Biochemist: The target is an ester cyclase from Dyadobacter: MENLNQQCAVGFIEDIWNMGRFEKLSNYLHADFRDHSLPKFCQNRFGLILYLKAVKKELRHHTSIEELTCEGELVVIRFSLLSSRRDSQQDEKSVVRGYRYLRMRENKIIDHWEMIQSIKPCAPSDASLALAS

The starting minibinder is: MSKKFKKILKEMAKQIQSLNFDDPEEFYQAKEHLKILYDMLKSFGGTGKALEIAEKLSNYLEYYNPGNKQEFEEALEELLEIFDEEDEQ

Folding the sequences together gives this model.
């Protein structure tokens, strides 16, 4: 149960958020899925797809899972999301850090909450200092 | 509530506690974080006492002014104590 829930949560981040493979959405989201971080009239699966398509139209982005905790029907992802605007001639990057809270049902995500902890401009050196050492 | 779940809620409450309500963006974040905390308590069978305090906190932020900040902070500390008590040993 928890192992399958963890696999589902990771797949959601990688296939949907990172890769935009929306044809796989039903592999990860329960039919009754609700994203509580979206406006009330568009919190279902369709609303999430519209949101992510709009995001990907404007931004290049990548989510890294920094920590994943699985407890019963709850999966908590501590994440960082690196993004830059597609229309910018300057490579200005931002890092969003926060948590995604996922309620699982039948090994699929039925509820999603996003808690943003910080949004900061990201100089390339901040993200790559460990790599440049 | 499990020990891990209470720890997660405790960290959410501490993040709310650290926000500067004079900053409009941080105030908005406090309202959103508290809504999430309440929704998660409700979804995962939080105790009635914790739910009552979380709802009280939501009401304080709904009608927030500097004059009620101390009441908000006291209620938030009470919520943190509940998470610690259920987490003992």
């Amino acid at each position: 149960m928890e192992n399958l829930n963890q696999q589902c949560a990771v797949g959601f981040i990688e296939d949907i958020w990172n890769m935009g493979r929306f044809e796989k959405l039903s592999n990860y989201l329960h039919a009754d899925f609700r994203d509580h971080s979206l406006p009330k009239f568009c919190q279902n699966r369709f609303g999430l797809i519209l949101y992510l398509k709009a995001v990907k139209k404007e931004l290049r982005h990548h989510t890294s899972i920094e920590e994943l905790t699985c407890e019963g029907e709850l999966v908590v992802i501590r994440f960082s999301l690196l993004s830059s605007r597609r229309d910018s001639q300057q490579d200005e990057k931002s890092v969003v850090r926060g948590y995604r809270y996922l309620r699982m049902r039948e090994n699929k995500i039925i509820d999603h909450w996003e808690m943003i902890q910080s949004i900061k401009p990201c100089a390339p050196s901040d993200a790559s200092l460990a790599l440049a050492s | 509530m499990s020990k891990k779940f209470k720890k997660i809620l405790k960290e959410m409450a501490k993040q709310i506690q650290s926000l500067n309500f004079d900053d409009p963006e941080e105030f908005y974040q406090a309202k959103e974080h508290l809504k999430i905390l309440y929704d998660m308590l409700k979804s995962f069978g939080g105790t009635g006492k914790a739910l009552e305090i979380a709802e009280k906190l939501s009401n304080y932020l709904e009608y927030y002014n500097p004059g009620n900040k101390q009441e908000f902070e006291e209620a938030l500390e009470e919520l943190l104590e509940i998470f610690d008590e259920e987490d003992e040993q």

Structural biologist: All structures and effects on binding here are computed, not measured.

Biochemist: What does binder Met40 to Gln do? The methionine, on helix 2, packs against target Leu74, Tyr101 and Trp113.

Structural biologist: It is predicted to impair binding, and no reliable pose emerges. A polar amide probably suits this hydrophobic patch poorly.

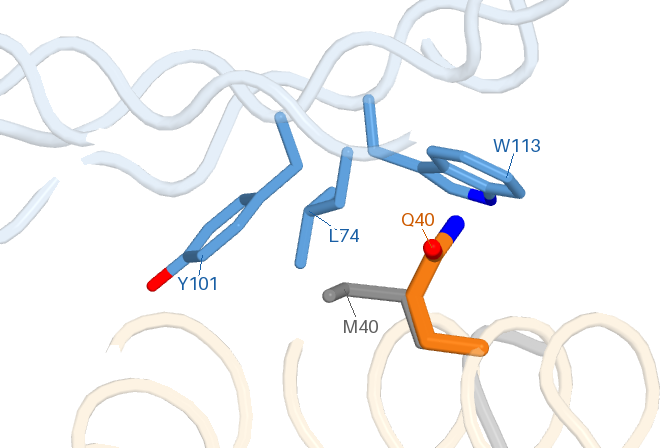
Binder Met40 to Gln, old side chain gray and new orange, with target Leu74, Tyr101 and Trp113 in blue. These views use one predicted model apiece and draw its polar contacts as dashes; the description keeps to bonds found in a majority of the models.

Biochemist: And binder Gln15 to Glu, on helix 1? The glutamine grazes target Tyr99, Met115 and Gln117.

Structural biologist: That is predicted to be neutral. Glutamate only brushes Gln117, so little seems at stake.

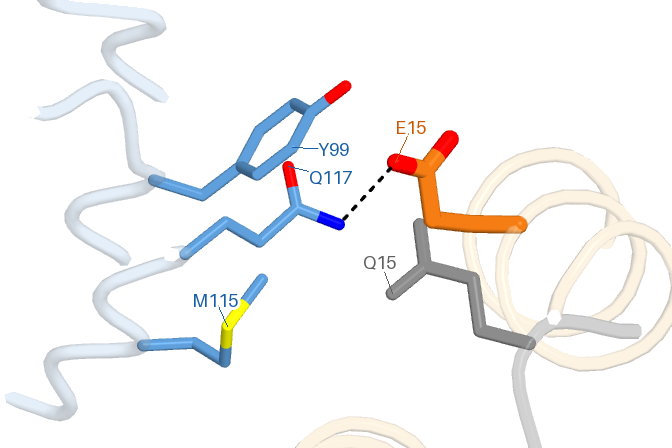
Binder Gln15 to Glu, with target Tyr99, Met115 and Gln117.

Biochemist: Binder Ile36, on helix 2, rests against target Trp113 and Met115. What about Ile36 to Phe?

Structural biologist: The edit is predicted to destabilize the complex, leaving the pose uncertain. The ring may be too bulky there.

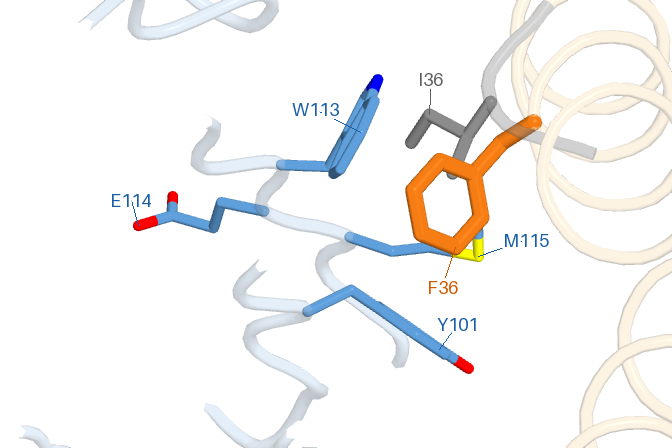
Binder Ile36 to Phe, with target Tyr101, Trp113 and Met115.

Biochemist: What of binder Ser2 to Lys? This loop serine hydrogen-bonds to target Glu71.

Structural biologist: Predicted binding hardly changes. Lysine finds no lasting partner, suggesting the hydrogen bond is dispensable.

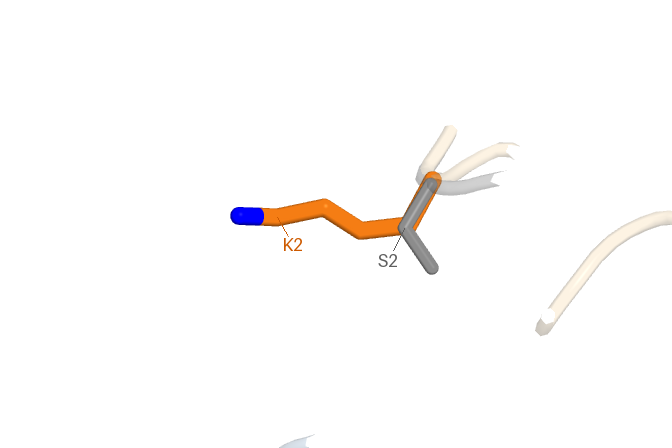
Binder Ser2 to Lys.

Biochemist: Binder Lys4, on helix 1, lies against target Glu71. How does Lys4 to Arg fare?

Structural biologist: It is predicted to be neutral. Arginine forms salt bridges with target Glu2 and Glu71, but the cost of shedding water may offset them.

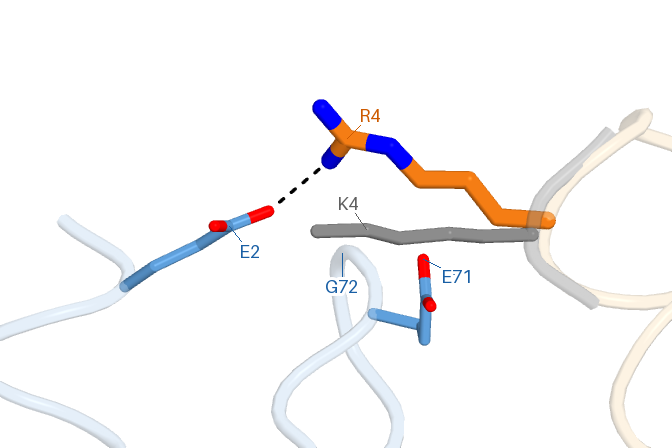
Binder Lys4 to Arg, with target Glu2 and Glu71.

Biochemist: Suppose the binder takes Phe5 to Gly with Met40 to Val. Phe5 touches target Leu74, and Met40 touches Leu74, Tyr101 and Trp113.

Structural biologist: Together they leave predicted binding about the same. Glycine has no stable contact, and valine keeps only Trp113. The contacts don't explain this tolerance.

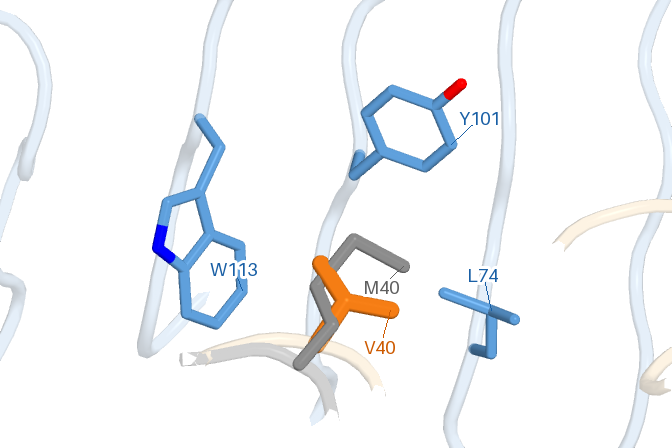
Binder Met40 to Val, with target Leu74, Tyr101 and Trp113.

Biochemist: How about binder His33 to Tyr with Ile36 to Leu? His33 meets target Met115 and hydrogen-bonds to the Ile116 backbone; Ile36 meets Trp113 and Met115.

Structural biologist: The pair is predicted to be deleterious, with no dependable pose. Either change in shape could disturb the fit around Met115.

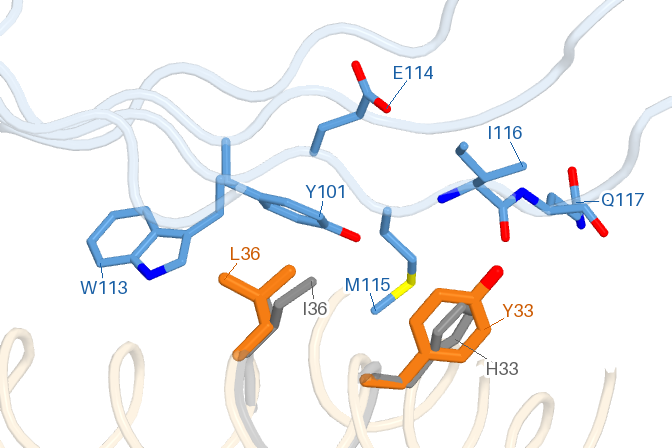
Binder His33 to Tyr and Ile36 to Leu, with target Trp113, Met115 and Ile116.

Biochemist: And binder Asp39 to Ile with Phe44 to Tyr? Asp39 contacts target Trp113, while Phe44 contacts Glu73, Leu74 and Arg103.

Structural biologist: This variant is predicted to impair binding severely, and its placement is unresolved. Losing the carboxylate or accommodating a hydroxyl might be responsible.

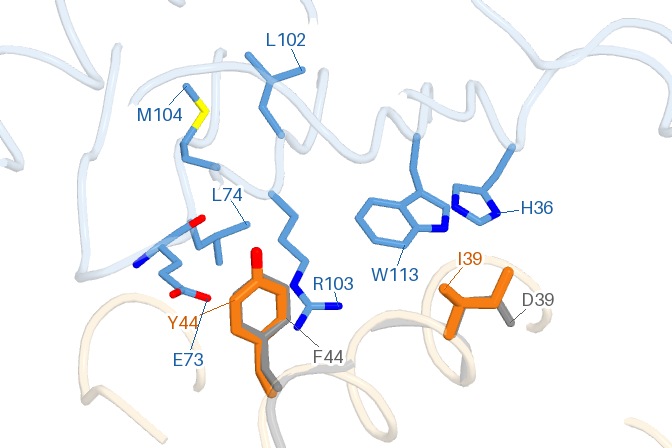
Binder Asp39 to Ile and Phe44 to Tyr, with target Glu73, Leu74, Arg103 and Trp113.

Biochemist: What happens with binder Met40 to Leu, where methionine meets target Leu74, Tyr101 and Trp113?

Structural biologist: It is predicted to stabilize the complex and becomes the current lead. Leucine keeps Tyr101 and Trp113, and binder Lys4 gains a hydrogen bond to the target's Cys70 backbone. Leucine is nonpolar, unlike glutamine, longer than valine and less flexible than methionine, which may explain its fit.

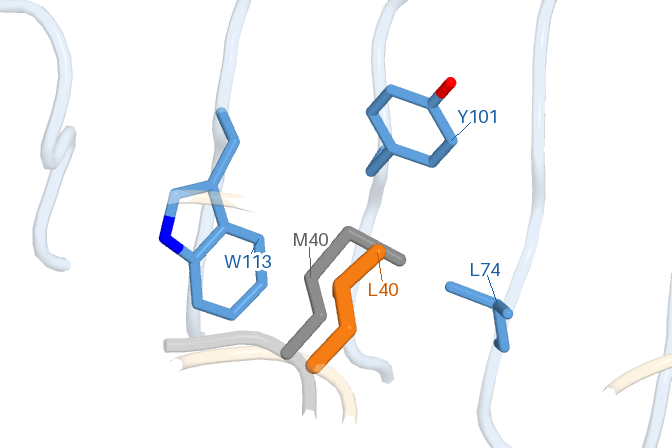
Binder Met40 to Leu, with target Leu74, Tyr101 and Trp113.

Biochemist: On that lead, what about binder His33 to Tyr with Ser43 to Ile? His33 touches target Met115; Ser43 skims Arg103 and Trp113.

Structural biologist: The pair is predicted to improve binding, and both edits join the current lead. Tyrosine retains Met115, while isoleucine packs against Arg103 and Trp113, plausibly extending the hydrophobic contact. Neither earns sole credit, though Leu36 now looks the likelier problem in the earlier Tyr33 variant.

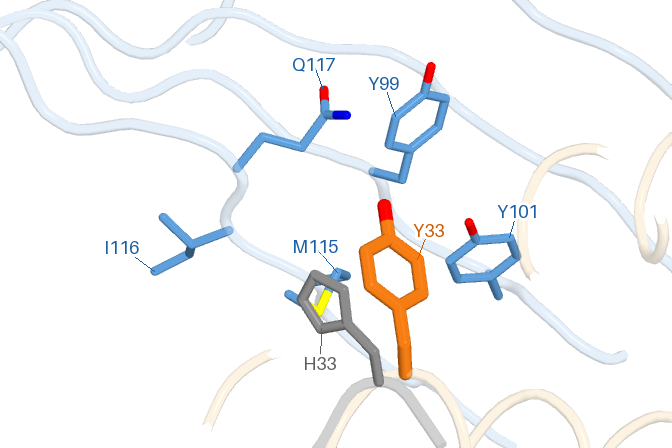
Binder His33 to Tyr, with target Met115 and Ile116.

Biochemist: And binder Gln29 to Tyr with Glu32 to Arg? Both graze target Met115, and Gln29 also brushes Ile116 and Gln117.

Structural biologist: They are predicted to be neutral. Tyrosine skims target Ser128, and arginine hydrogen-bonds to the Ser37 backbone. These positions seem peripheral.

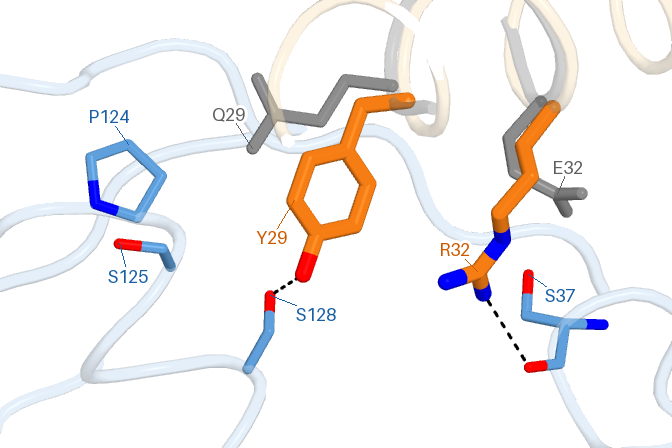
Binder Gln29 to Tyr and Glu32 to Arg, with target Ser37 and Ser128.

Biochemist: What of binder Ile8 to Glu with Ile43 to Val? Ile8 sits against target Val76, and Ile43 against Arg103 and Trp113.

Structural biologist: They are predicted to destabilize the complex greatly, although both positions keep their partners. A charge against nonpolar Val76 is probably costly, but the smaller valine may contribute.

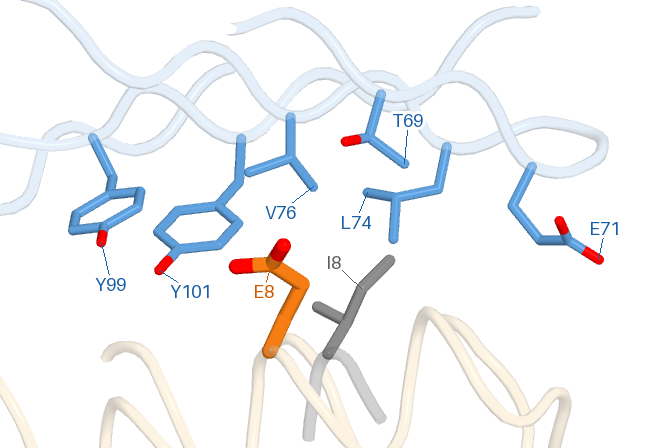
Binder Ile8 to Glu, with target Leu74, Val76 and Tyr101.

Biochemist: How does binder Phe5 to Glu fare, replacing the ring against target Leu74?

Structural biologist: It is predicted to be deleterious. Glutamate touches target Gly72 and Leu74 and hydrogen-bonds to the Glu73 backbone, but lies near Glu73's negative charge. Since glycine was tolerated in an earlier pair, repulsion seems likelier than loss of the ring.

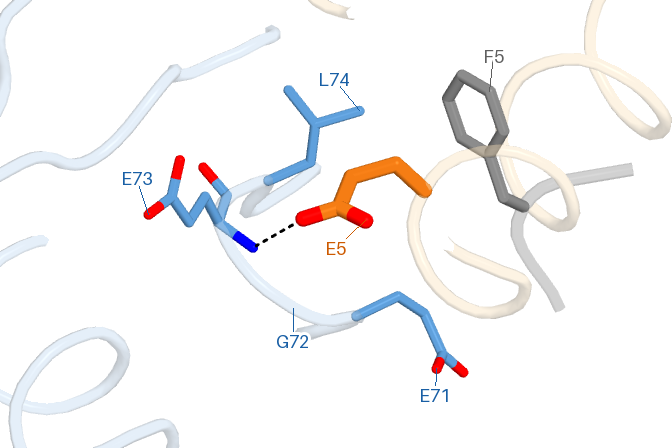
Binder Phe5 to Glu, with target Gly72, Glu73 and Leu74.

Biochemist: And binder Phe5 to Met with Met12 to Ala? Phe5 contacts target Leu74, and Met12 contacts Tyr101.

Structural biologist: This variant is predicted to be beneficial and becomes the current lead. Met5 reaches target Glu71 and Leu74, Ala12 meets Met115, and binder Ile8 picks up target Thr69. Helix 1 may settle more snugly, through either edit or both.

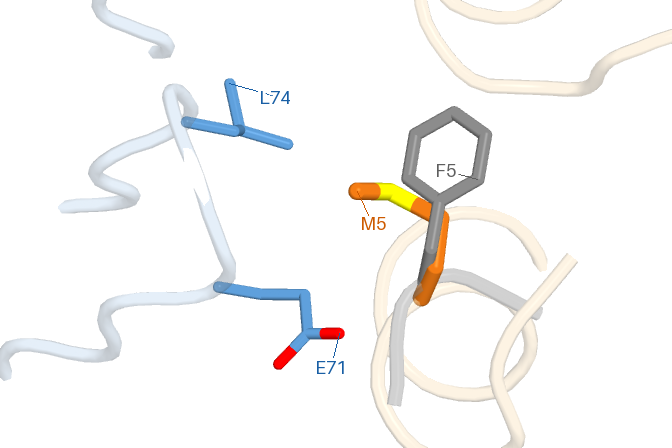
Binder Phe5 to Met, with target Glu71 and Leu74.

Biochemist: What about binder Gln29 to Arg with Phe44 to Arg? Gln29 has no lasting contact here; Phe44 touches target Glu73, Leu74 and Arg103.

Structural biologist: Predicted binding is essentially unchanged, so the lead stands. Arg29 hydrogen-bonds to the target's Ile116 backbone, and Arg44 forms salt bridges with Glu71 and Glu73. Those gains may just balance the lost ring packing.

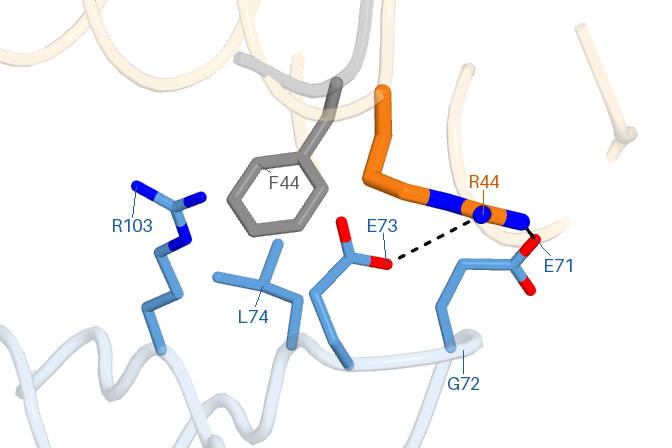
Binder Phe44 to Arg, with target Glu71, Glu73, Leu74 and Arg103.

Biochemist: Consider binder Lys4 to Tyr with Gln15 to Glu. Lys4 hydrogen-bonds to the target's Cys70 backbone and touches Glu71; Gln15 rests on Tyr99.

Structural biologist: A large impairment of binding is predicted. Tyr4 contacts target Thr69 and Glu71 but loses the hydrogen bond, while Glu15 shifts to Met115 and Gln117. Glu15 alone was neutral in the starting design, which points tentatively to losing the lysine.

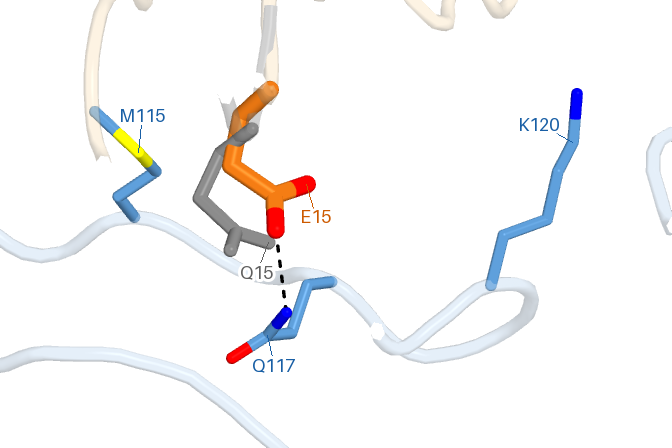
Binder Gln15 to Glu, with target Met115 and Gln117.

Biochemist: And binder Lys4 to Phe with Tyr33 to Phe? Lys4 holds target Cys70 and Glu71; Tyr33 packs against Met115 and Ile116 and hydrogen-bonds to the latter's backbone.

Structural biologist: The pair is predicted to be strongly deleterious. Phe4 spreads over target Thr69, Glu71, Leu74 and Val76, and Phe33 keeps its packing, but both backbone hydrogen bonds vanish. Extra hydrophobic contact apparently cannot replace them, though their shares are unclear.

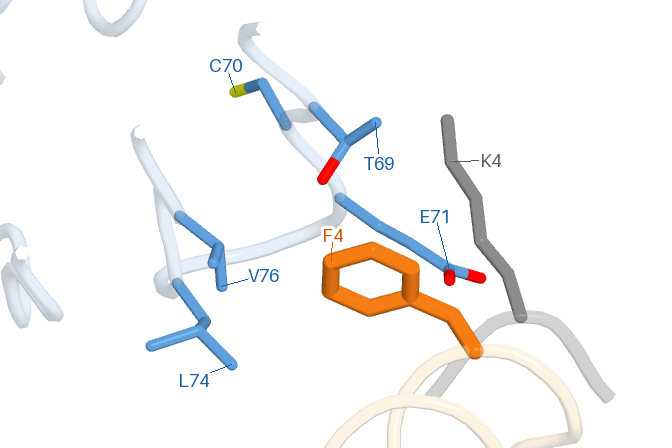
Binder Lys4 to Phe, with target Thr69, Cys70, Glu71, Leu74 and Val76.

Biochemist: Which design comes out best overall?

Structural biologist: The one carrying Phe5 to Met, Met12 to Ala, His33 to Tyr, Met40 to Leu and Ser43 to Ile. It is predicted to bind far better than the start, with a confidently modelled interface: MSKKMKKILKEAAKQIQSLNFDDPEEFYQAKEYLKILYDLLKIFGGTGKALEIAEKLSNYLEYYNPGNKQEFEEALEELLEIFDEEDEQ

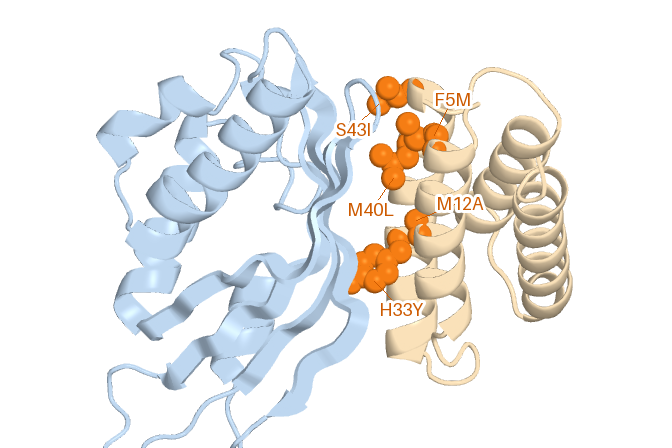
The final complex, target pale blue and binder pale orange, with side chains that differ from the start as orange spheres.

Biochemist: So what does this target want from a binder?

Structural biologist: The predictions favor aliphatic side chains against its strands. On binder helix 2, Ile36, Leu40 and Ile43 cover target Tyr101, Arg103, Trp113 and Met115. On helix 1, Met5 and Ile8 cover target Leu74 and Val76, with small Ala12 against Met115.

Around that core, they favor hydrogen-bond donors at binder positions 4 and 33, where lysine and tyrosine reach the target's Cys70 and Ile116 backbones. Binder Asp39 and Phe44 are worth keeping, although Arg44 was tolerated in one pair. Extra salt bridges bring no clear predicted gain.

They disfavor glutamine at binder position 40, phenylalanine at 36 and glutamate at 5. Judging only from paired edits, glutamate at 8, leucine at 36 and aromatic rings at 4 are also best avoided.